Side-chain swaps in a minibinder against uridine kinase

The target was uridine kinase from Actinocatenispora, possibly a single domain of it.

Target sequence: MIVGLAGGPGAGKTTLAVALAGALGLPVLSLDGYLRARPRRVVVDGRRIPDRNDPDNVDVPAVLRDLAATGGAVVEGHLVLALPALRERCDLRLWLDVPADVRLARKMLRQGAEPDPPALADFARRYLGHGRERFERYVAPSSAHADAVVDGMLPLTAQLAAARAALTAGPDPLPR

Starting binder sequence: MKEKVKKLYEELKGEIPDIKKPEDLDDLRYIMRKVEVTALNGDPFIKRRLEDIKVSAESFKDEYPKVYEVISEILKRV

A model of the two together, with the target as the first chain:
């Protein structure tokens, strides 16, 4: 059983993925852990930064090798459904839906809690100059590949119940 | 094991030094995000994953030894 769980950055994918994997007796594979050691870079605000949002920076062969070794997993990441080789391996494809303003606020809170947080203006420039464009180019369109949408504004217990219900419903209705 | 690694990461992450050069920030965040998801999410390949991440951290060993140490301390436990 391979479950793909995607959604925008800040949607709460990791929390749901861990809960779902626990309920199914499966491991979690987080795509952010498979980002290449020598990533492609992008210039944002005058700096060459690692492009966490470039699909080419996900080491897909390593993900596939590890999926074969486990015999199943919950694979979570904003790019899971944007990568054909990964989404085609999923028995179920889930999209965790959270409004952009809520996801942005959640990211601001997370980065502001770091020991040396970026200035708020730097956070905003990185989002407006890069993160939003990558989301709209790669992540948002990939939601069309989802078999089910989970409302990420619900409590975790309700999100988990919805994800588990999707496992029993199947991906497509049969023709009448 | 998963809970033990999670607790170790939570203890060590608060010891990561302040950024000394602004240009290092994005690279260090990239490395530390990979460490974080590996340590917190129960990655069944945590030893191999952390060994691969450690390669990325090598260039920061002299200026930011705590980043390299966090990875190394977790590796001793897995």

All structures and binding effects described here were computed, and none was measured in an experiment.

Step 1. The binder received Arg29Tyr/Arg33Gln. Its Arg29 had formed a salt bridge with target Glu114, and its Arg33 another with target Asp32. Predicted affinity decreased sharply, and the variant could not be placed reliably on the target. Two neutral side chains probably could not replace these charge pairs, so the starting design remained the running best.

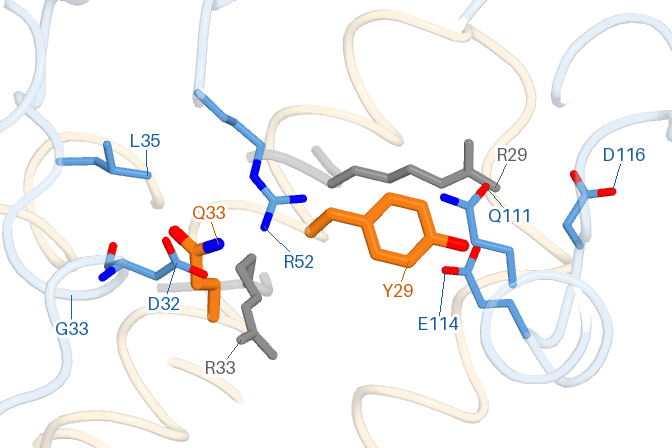
Arg29Tyr/Arg33Gln laid onto the earlier pose near target Asp32 and Glu114, with old side chains gray, new ones orange and target residues blue. Only one of the repeated predictions is pictured each time, with dashes for its possible hydrogen bonds; the text goes by what most predictions agree on, which may be fewer bonds.

Step 2. In Ile19His/Pro22Gln/Glu23Gln/Phe45Asn, the best-connected old residue was Phe45, which lay against target Leu29, Asp66, Ala69 and Thr70. Ile19 grazed target Asp116, while Pro22 and Glu23 met target Arg47. Predicted binding was much weaker. Asn45 hydrogen-bonded to Asp66 but reached none of the ring's other partners, suggesting that one polar contact poorly replaced broad packing, though the other swaps may have contributed.

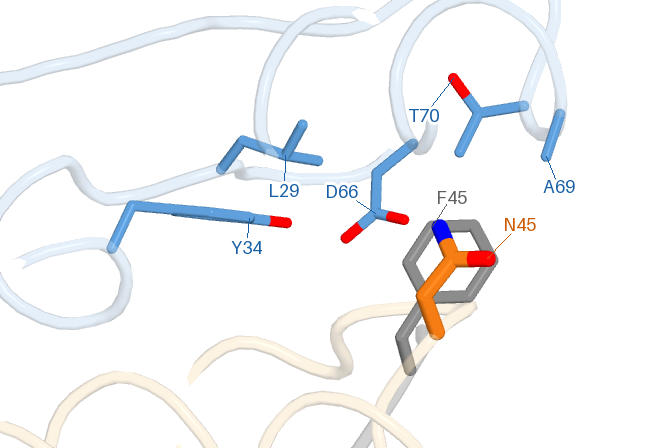
Phe45Asn with target Leu29, Asp66, Ala69 and Thr70.

Step 3. Thr38Val/Asp43Asn changed two binder residues that only brushed the target, at Gly33 and Val28 respectively. Predicted affinity increased, and this design became the running best. Val38 settled against Gly33, and Asn43 hydrogen-bonded to target Tyr34. Glycine leaves room for a small nonpolar neighbor, and an amide can donate hydrogen bonds as well as accept them, so either swap could have helped.

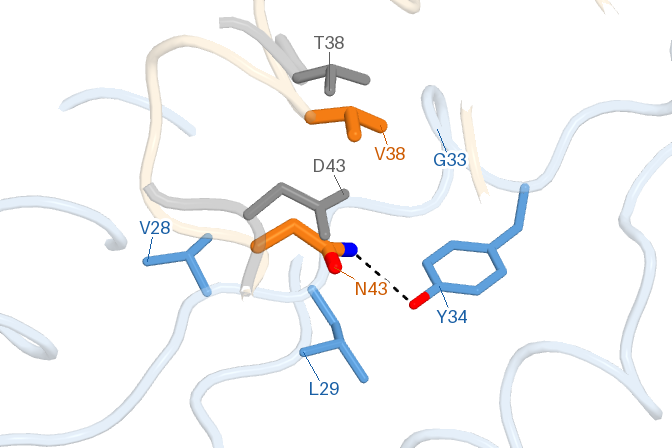
Thr38Val/Asp43Asn beside target Gly33 and Tyr34.

Step 4. Next came Pro17Gln/Tyr30Gln/Pro44Ala/Arg48Tyr. Binder Tyr30 had rested against target Leu35, Pro39, Pro50 and Arg52 and hydrogen-bonded to the Arg36 backbone. Pro17 touched target Pro115 and Asp116, Pro44 touched target Pro27, and Arg48 paired with target Asp66. The variant was a far poorer predicted binder, with no dependable placement. Losing the well-surrounded tyrosine was a plausible cause, but not an isolated one.

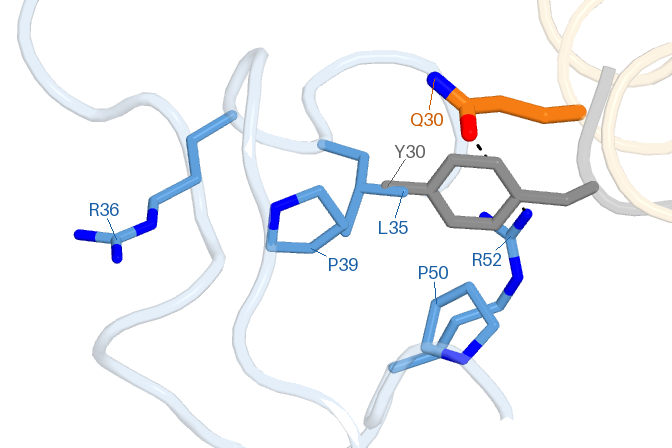
Tyr30Gln among target Leu35, Arg36, Pro39, Pro50 and Arg52.

Step 5. Lys13Met/Pro17Val/Arg49Gly/Asp52Thr altered the binder's first and third helices. Lys13 and Pro17 had touched target Pro115, and Asp52 target Ala37, while Arg49 lay on target Tyr34 and paired with Asp66. This design was predicted to bind much worse, and its position was uncertain. Glycine offers neither packing nor charge and tends to loosen helices, making it a reasonable suspect.

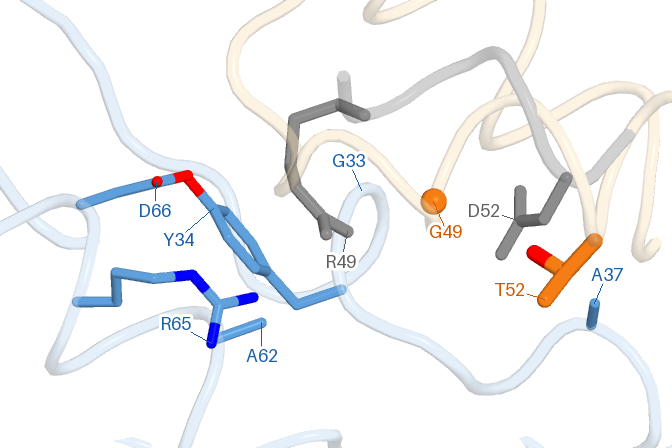
Arg49Gly/Asp52Thr laid onto the earlier pose near target Tyr34, Ala37 and Asp66.

Step 6. Glu23Tyr/Phe45Tyr introduced two tyrosines. Binder Glu23 now lay along target Arg47 and hydrogen-bonded to the Arg48 backbone, while Phe45 covered target Asp66, Ala69 and Thr70. Predicted affinity decreased greatly. Tyr45 kept those three partners, but Tyr23 only grazed Arg47. Removing an acid from this arginine-rich loop may explain the loss, although a cost from the hydroxyl at 45 could not be excluded.

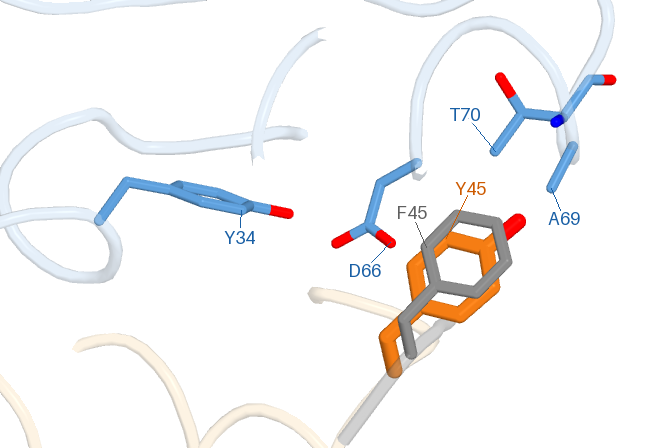
Phe45Tyr with target Asp66, Ala69 and Thr70.

Step 7. Of the binder residues changed in Leu25Lys/Met32Leu/Asn41Tyr/Val70Ile, only Asn41 had a steady partner, target Val18. Predicted binding was stronger, and all four swaps entered the running best. Lys25 formed a salt bridge with target Asp116, and Tyr41 spread across target Thr14 and Val18. The added charge pair and broader ring likely helped, though Leu32 and Ile70, still without steady target contacts, could have acted through the fold.

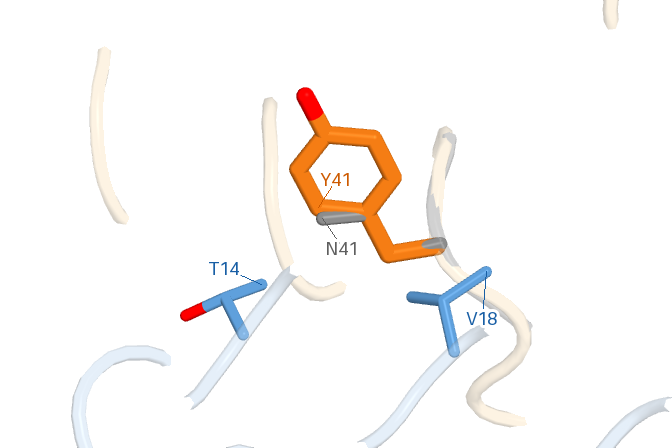
Asn41Tyr beside target Thr14 and Val18.

Step 8. Val38Thr/Phe45Ile restored the original threonine where valine had met target Gly33, and replaced the ring covering target Asp66, Ala69 and Thr70. The result was a poorer predicted binder. Thr38 hardly reached Gly33, Ile45 had no steady partner, and binder Asn43 lost its hydrogen bond. Nonpolar character alone seemed insufficient at 45, where isoleucine lacks the ring's reach.

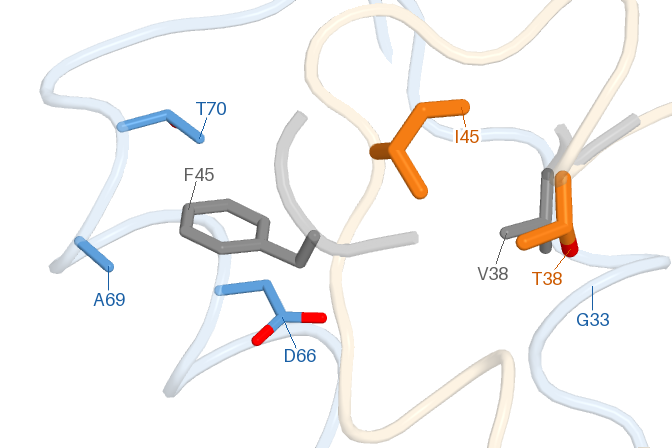
Val38Thr/Phe45Ile near target Gly33, Asp66, Ala69 and Thr70.

Step 9. The swaps were Pro22Gln/Arg29Trp/Tyr30Glu/Arg49Gln. Binder Pro22 had touched target Arg47, Arg29 and Arg49 had paired with target Glu114 and Asp66, and Tyr30 had filled the site around target Pro39 and Pro50. Predicted binding was far weaker. Trp29 merely leaned on Glu114, Glu30 paired with target Arg52, and Gln49 hydrogen-bonded to target Tyr34 and Asp66. These contacts apparently could not repay two lost salt bridges and the tyrosine's packing.

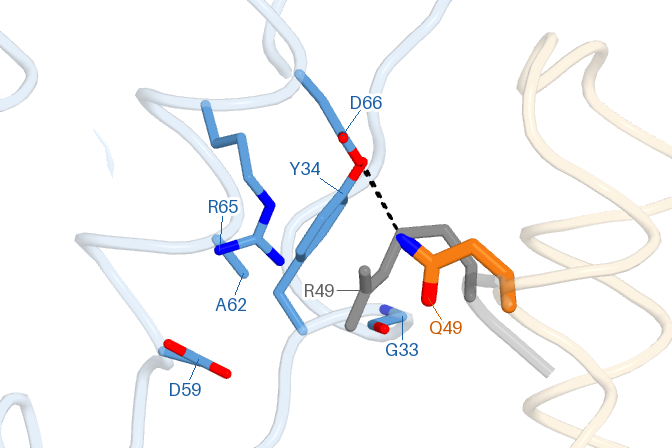
Arg49Gln near target Tyr34, Arg65 and Asp66.

Step 10. Pro17Val/Pro22Asp/Gly42Leu/Asp52Phe replaced binder residues touching target Pro115 and Asp116, Arg47, Val28, and Ala37, in that order. Gly42's contact was a hydrogen bond between backbones. Predicted affinity decreased steeply, and no trustworthy arrangement emerged. Leucine may have distorted a loop that needed glycine's flexibility, but the other swaps were also candidates.

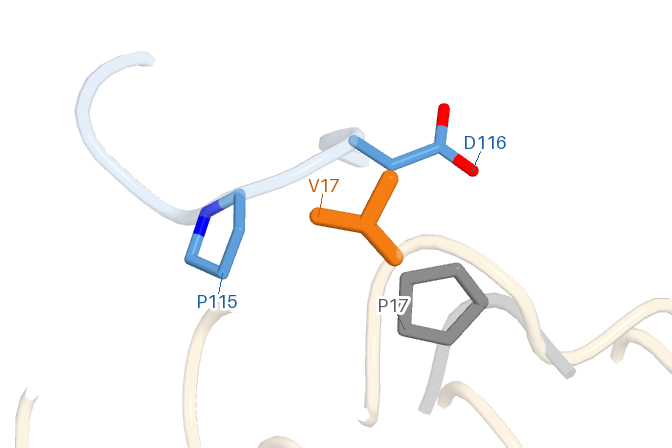
Pro17Val beside target Pro115 and Asp116.

Step 11. Before Lys13Leu/Asp27Glu/Arg33His/Phe45Tyr, binder Lys13 touched target Pro115, Asp27 paired with target Arg41, and Phe45 covered the patch around target Ala69. Arg33 paired with target Asp32 and hydrogen-bonded to Thr14. The variant was predicted to bind far worse and could not be positioned with confidence. Histidine, shorter and mostly uncharged, was probably a poor substitute for that arginine, though its share of the loss was unclear.

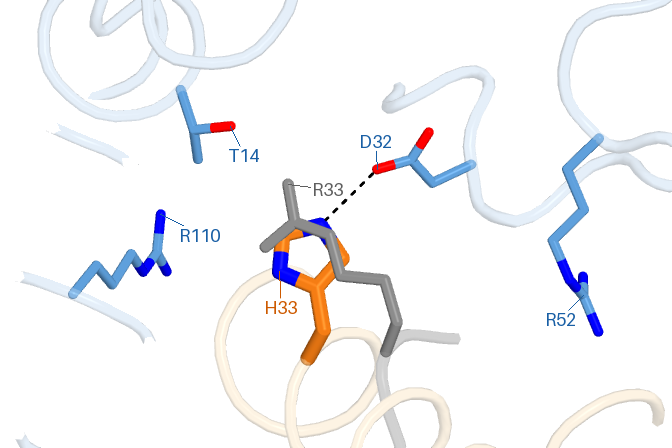
Arg33His near target Thr14, Asp32 and Arg52.

Step 12. Glu23Phe/Asp27Glu changed two binder acids, the first contacting target Arg47 and Arg48, the second paired with target Arg41. Predicted binding was much weaker. Phe23 only skimmed Arg48, and Glu27 had no steady partner. As in step 6, a ring at 23 lost the glutamate's contacts. Glu27 kept the charge but not the salt bridge, suggesting that length also mattered.

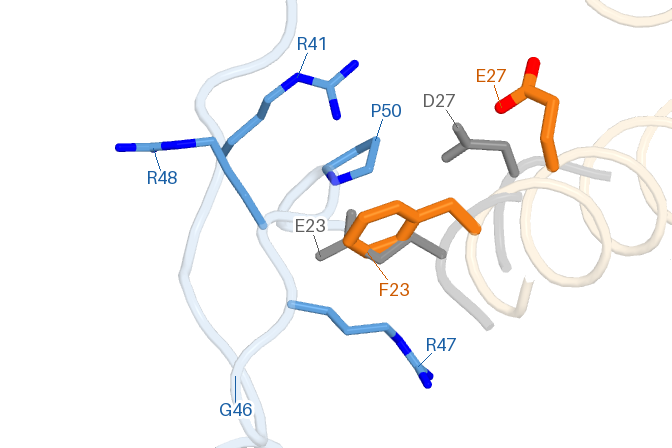
Glu23Phe/Asp27Glu near target Arg41, Arg47 and Arg48.

Step 13. Lys25Ser/Arg33Lys/Lys34Ala/Arg49His changed four basic binder residues. Lys25, Arg33 and Arg49 had paired with target Asp116, Asp32 and Asp66, while Lys34 touched target Gly33 and hydrogen-bonded to the Leu35 backbone. This was a much poorer predicted binder, with an unresolved position. Removing so much positive charge opposite target acids was the likely problem.

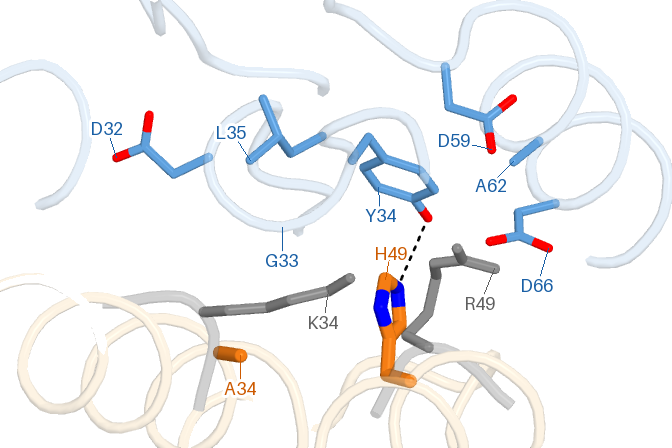
Lys34Ala/Arg49His near target Gly33, Tyr34, Leu35 and Asp66.

Step 14. In Ile16Arg/Asp52Val, the old isoleucine had brushed target Pro115 and Asp116, and the aspartate had rested on target Ala37. Predicted affinity decreased. Arg16 gained a salt bridge and a backbone hydrogen bond with Asp116, and Val52 still touched Ala37. Binder Arg29 lost its bond to the Asp116 backbone, perhaps through competition, and Gly42 lost its bond to target Val28. The contacts did not clearly explain the result.

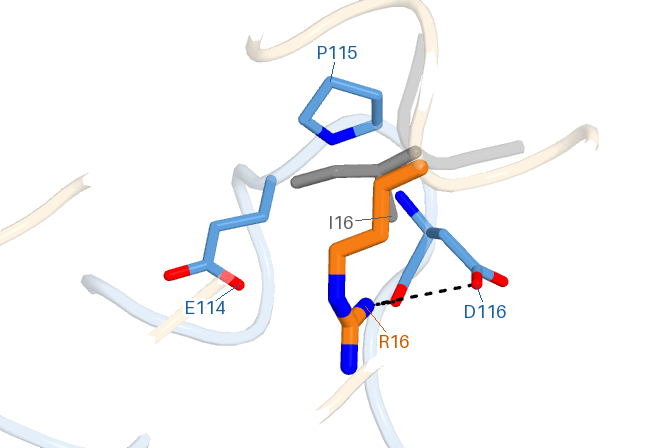
Ile16Arg beside target Glu114, Pro115 and Asp116.

Step 15. Tyr30Ala/Arg49His replaced the binder's ring among target Leu35, Pro39, Pro50 and Arg52, along with an arginine paired with target Asp66. The design was predicted to bind much worse. Ala30 made no steady contact, while His49 hydrogen-bonded to target Gly33 and Tyr34 but lacked the salt bridge. Both the vacated site and the missing charge probably counted.

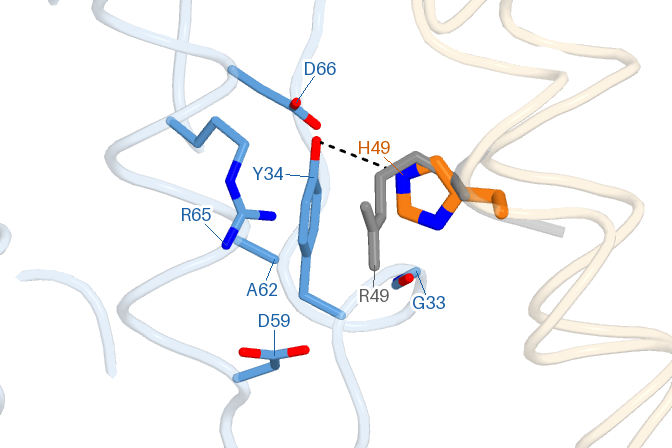
Arg49His near target Gly33, Tyr34 and Asp66.

Step 16. The swaps were Arg29Gln/Tyr30Val/Lys34Tyr/Tyr41Phe. Binder Arg29 had engaged target Arg52 and Glu114 through Asp116, Tyr30 the site around target Pro50, Lys34 target Gly33 and Leu35, and Tyr41 target Thr14 and Val18. Predicted affinity decreased sharply. Phe41 kept its partners and binder Tyr34 still met Gly33, but Gln29 only grazed Arg52, and Val30 reached just Pro50 and Arg52. The thinner contacts at 29 and 30 were the likeliest cause.

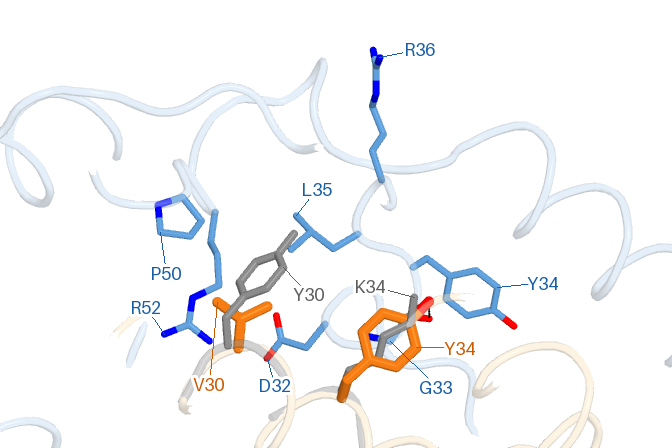
Tyr30Val/Lys34Tyr near target Gly33, Leu35, Pro50 and Arg52.

The overall best came from step 7 and carried Leu25Lys/Met32Leu/Thr38Val/Asn41Tyr/Asp43Asn/Val70Ile. It was a far better predicted binder than the starting design, with a confidently modelled interface.

Final binder sequence: MKEKVKKLYEELKGEIPDIKKPEDKDDLRYILRKVEVVALYGNPFIKRRLEDIKVSAESFKDEYPKVYEIISEILKRV

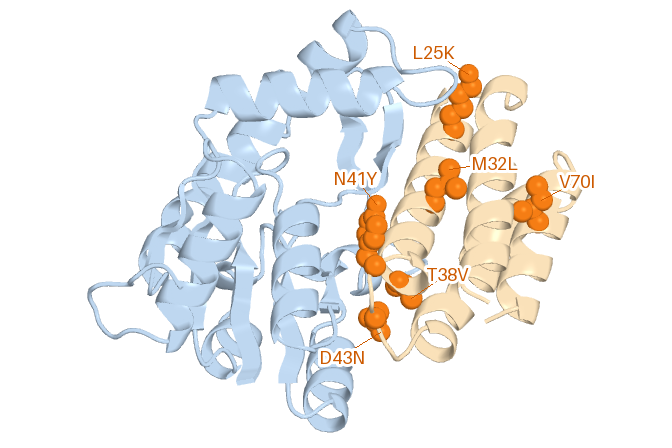
The whole final complex, with the target pale blue, the binder pale orange and side chains that differ from the start as orange spheres.

Because swaps always came in groups, advice on single positions is inference. The predictions favor a binder whose second helix carries much of the interface: tyrosine at 30 in the target's Leu35, Pro39 and Pro50 site, arginines at 29 and 33 facing target Glu114 and Asp32, and lysine at 25 facing target Asp116. Along the same helix, they favor Glu23, Asp26 and Asp27 opposite target arginines, and a small nonpolar residue at 38 against target Gly33.

Beyond that helix, they favor a ring at 41, glycine at 42, asparagine at 43, phenylalanine at 45 and arginine at 49 facing target Asp66. They disfavor shrinking the rings at 30 or 45, neutralizing the paired arginines, putting a ring at 23, lengthening Asp27, or adding a salt bridge at the expense of existing contacts.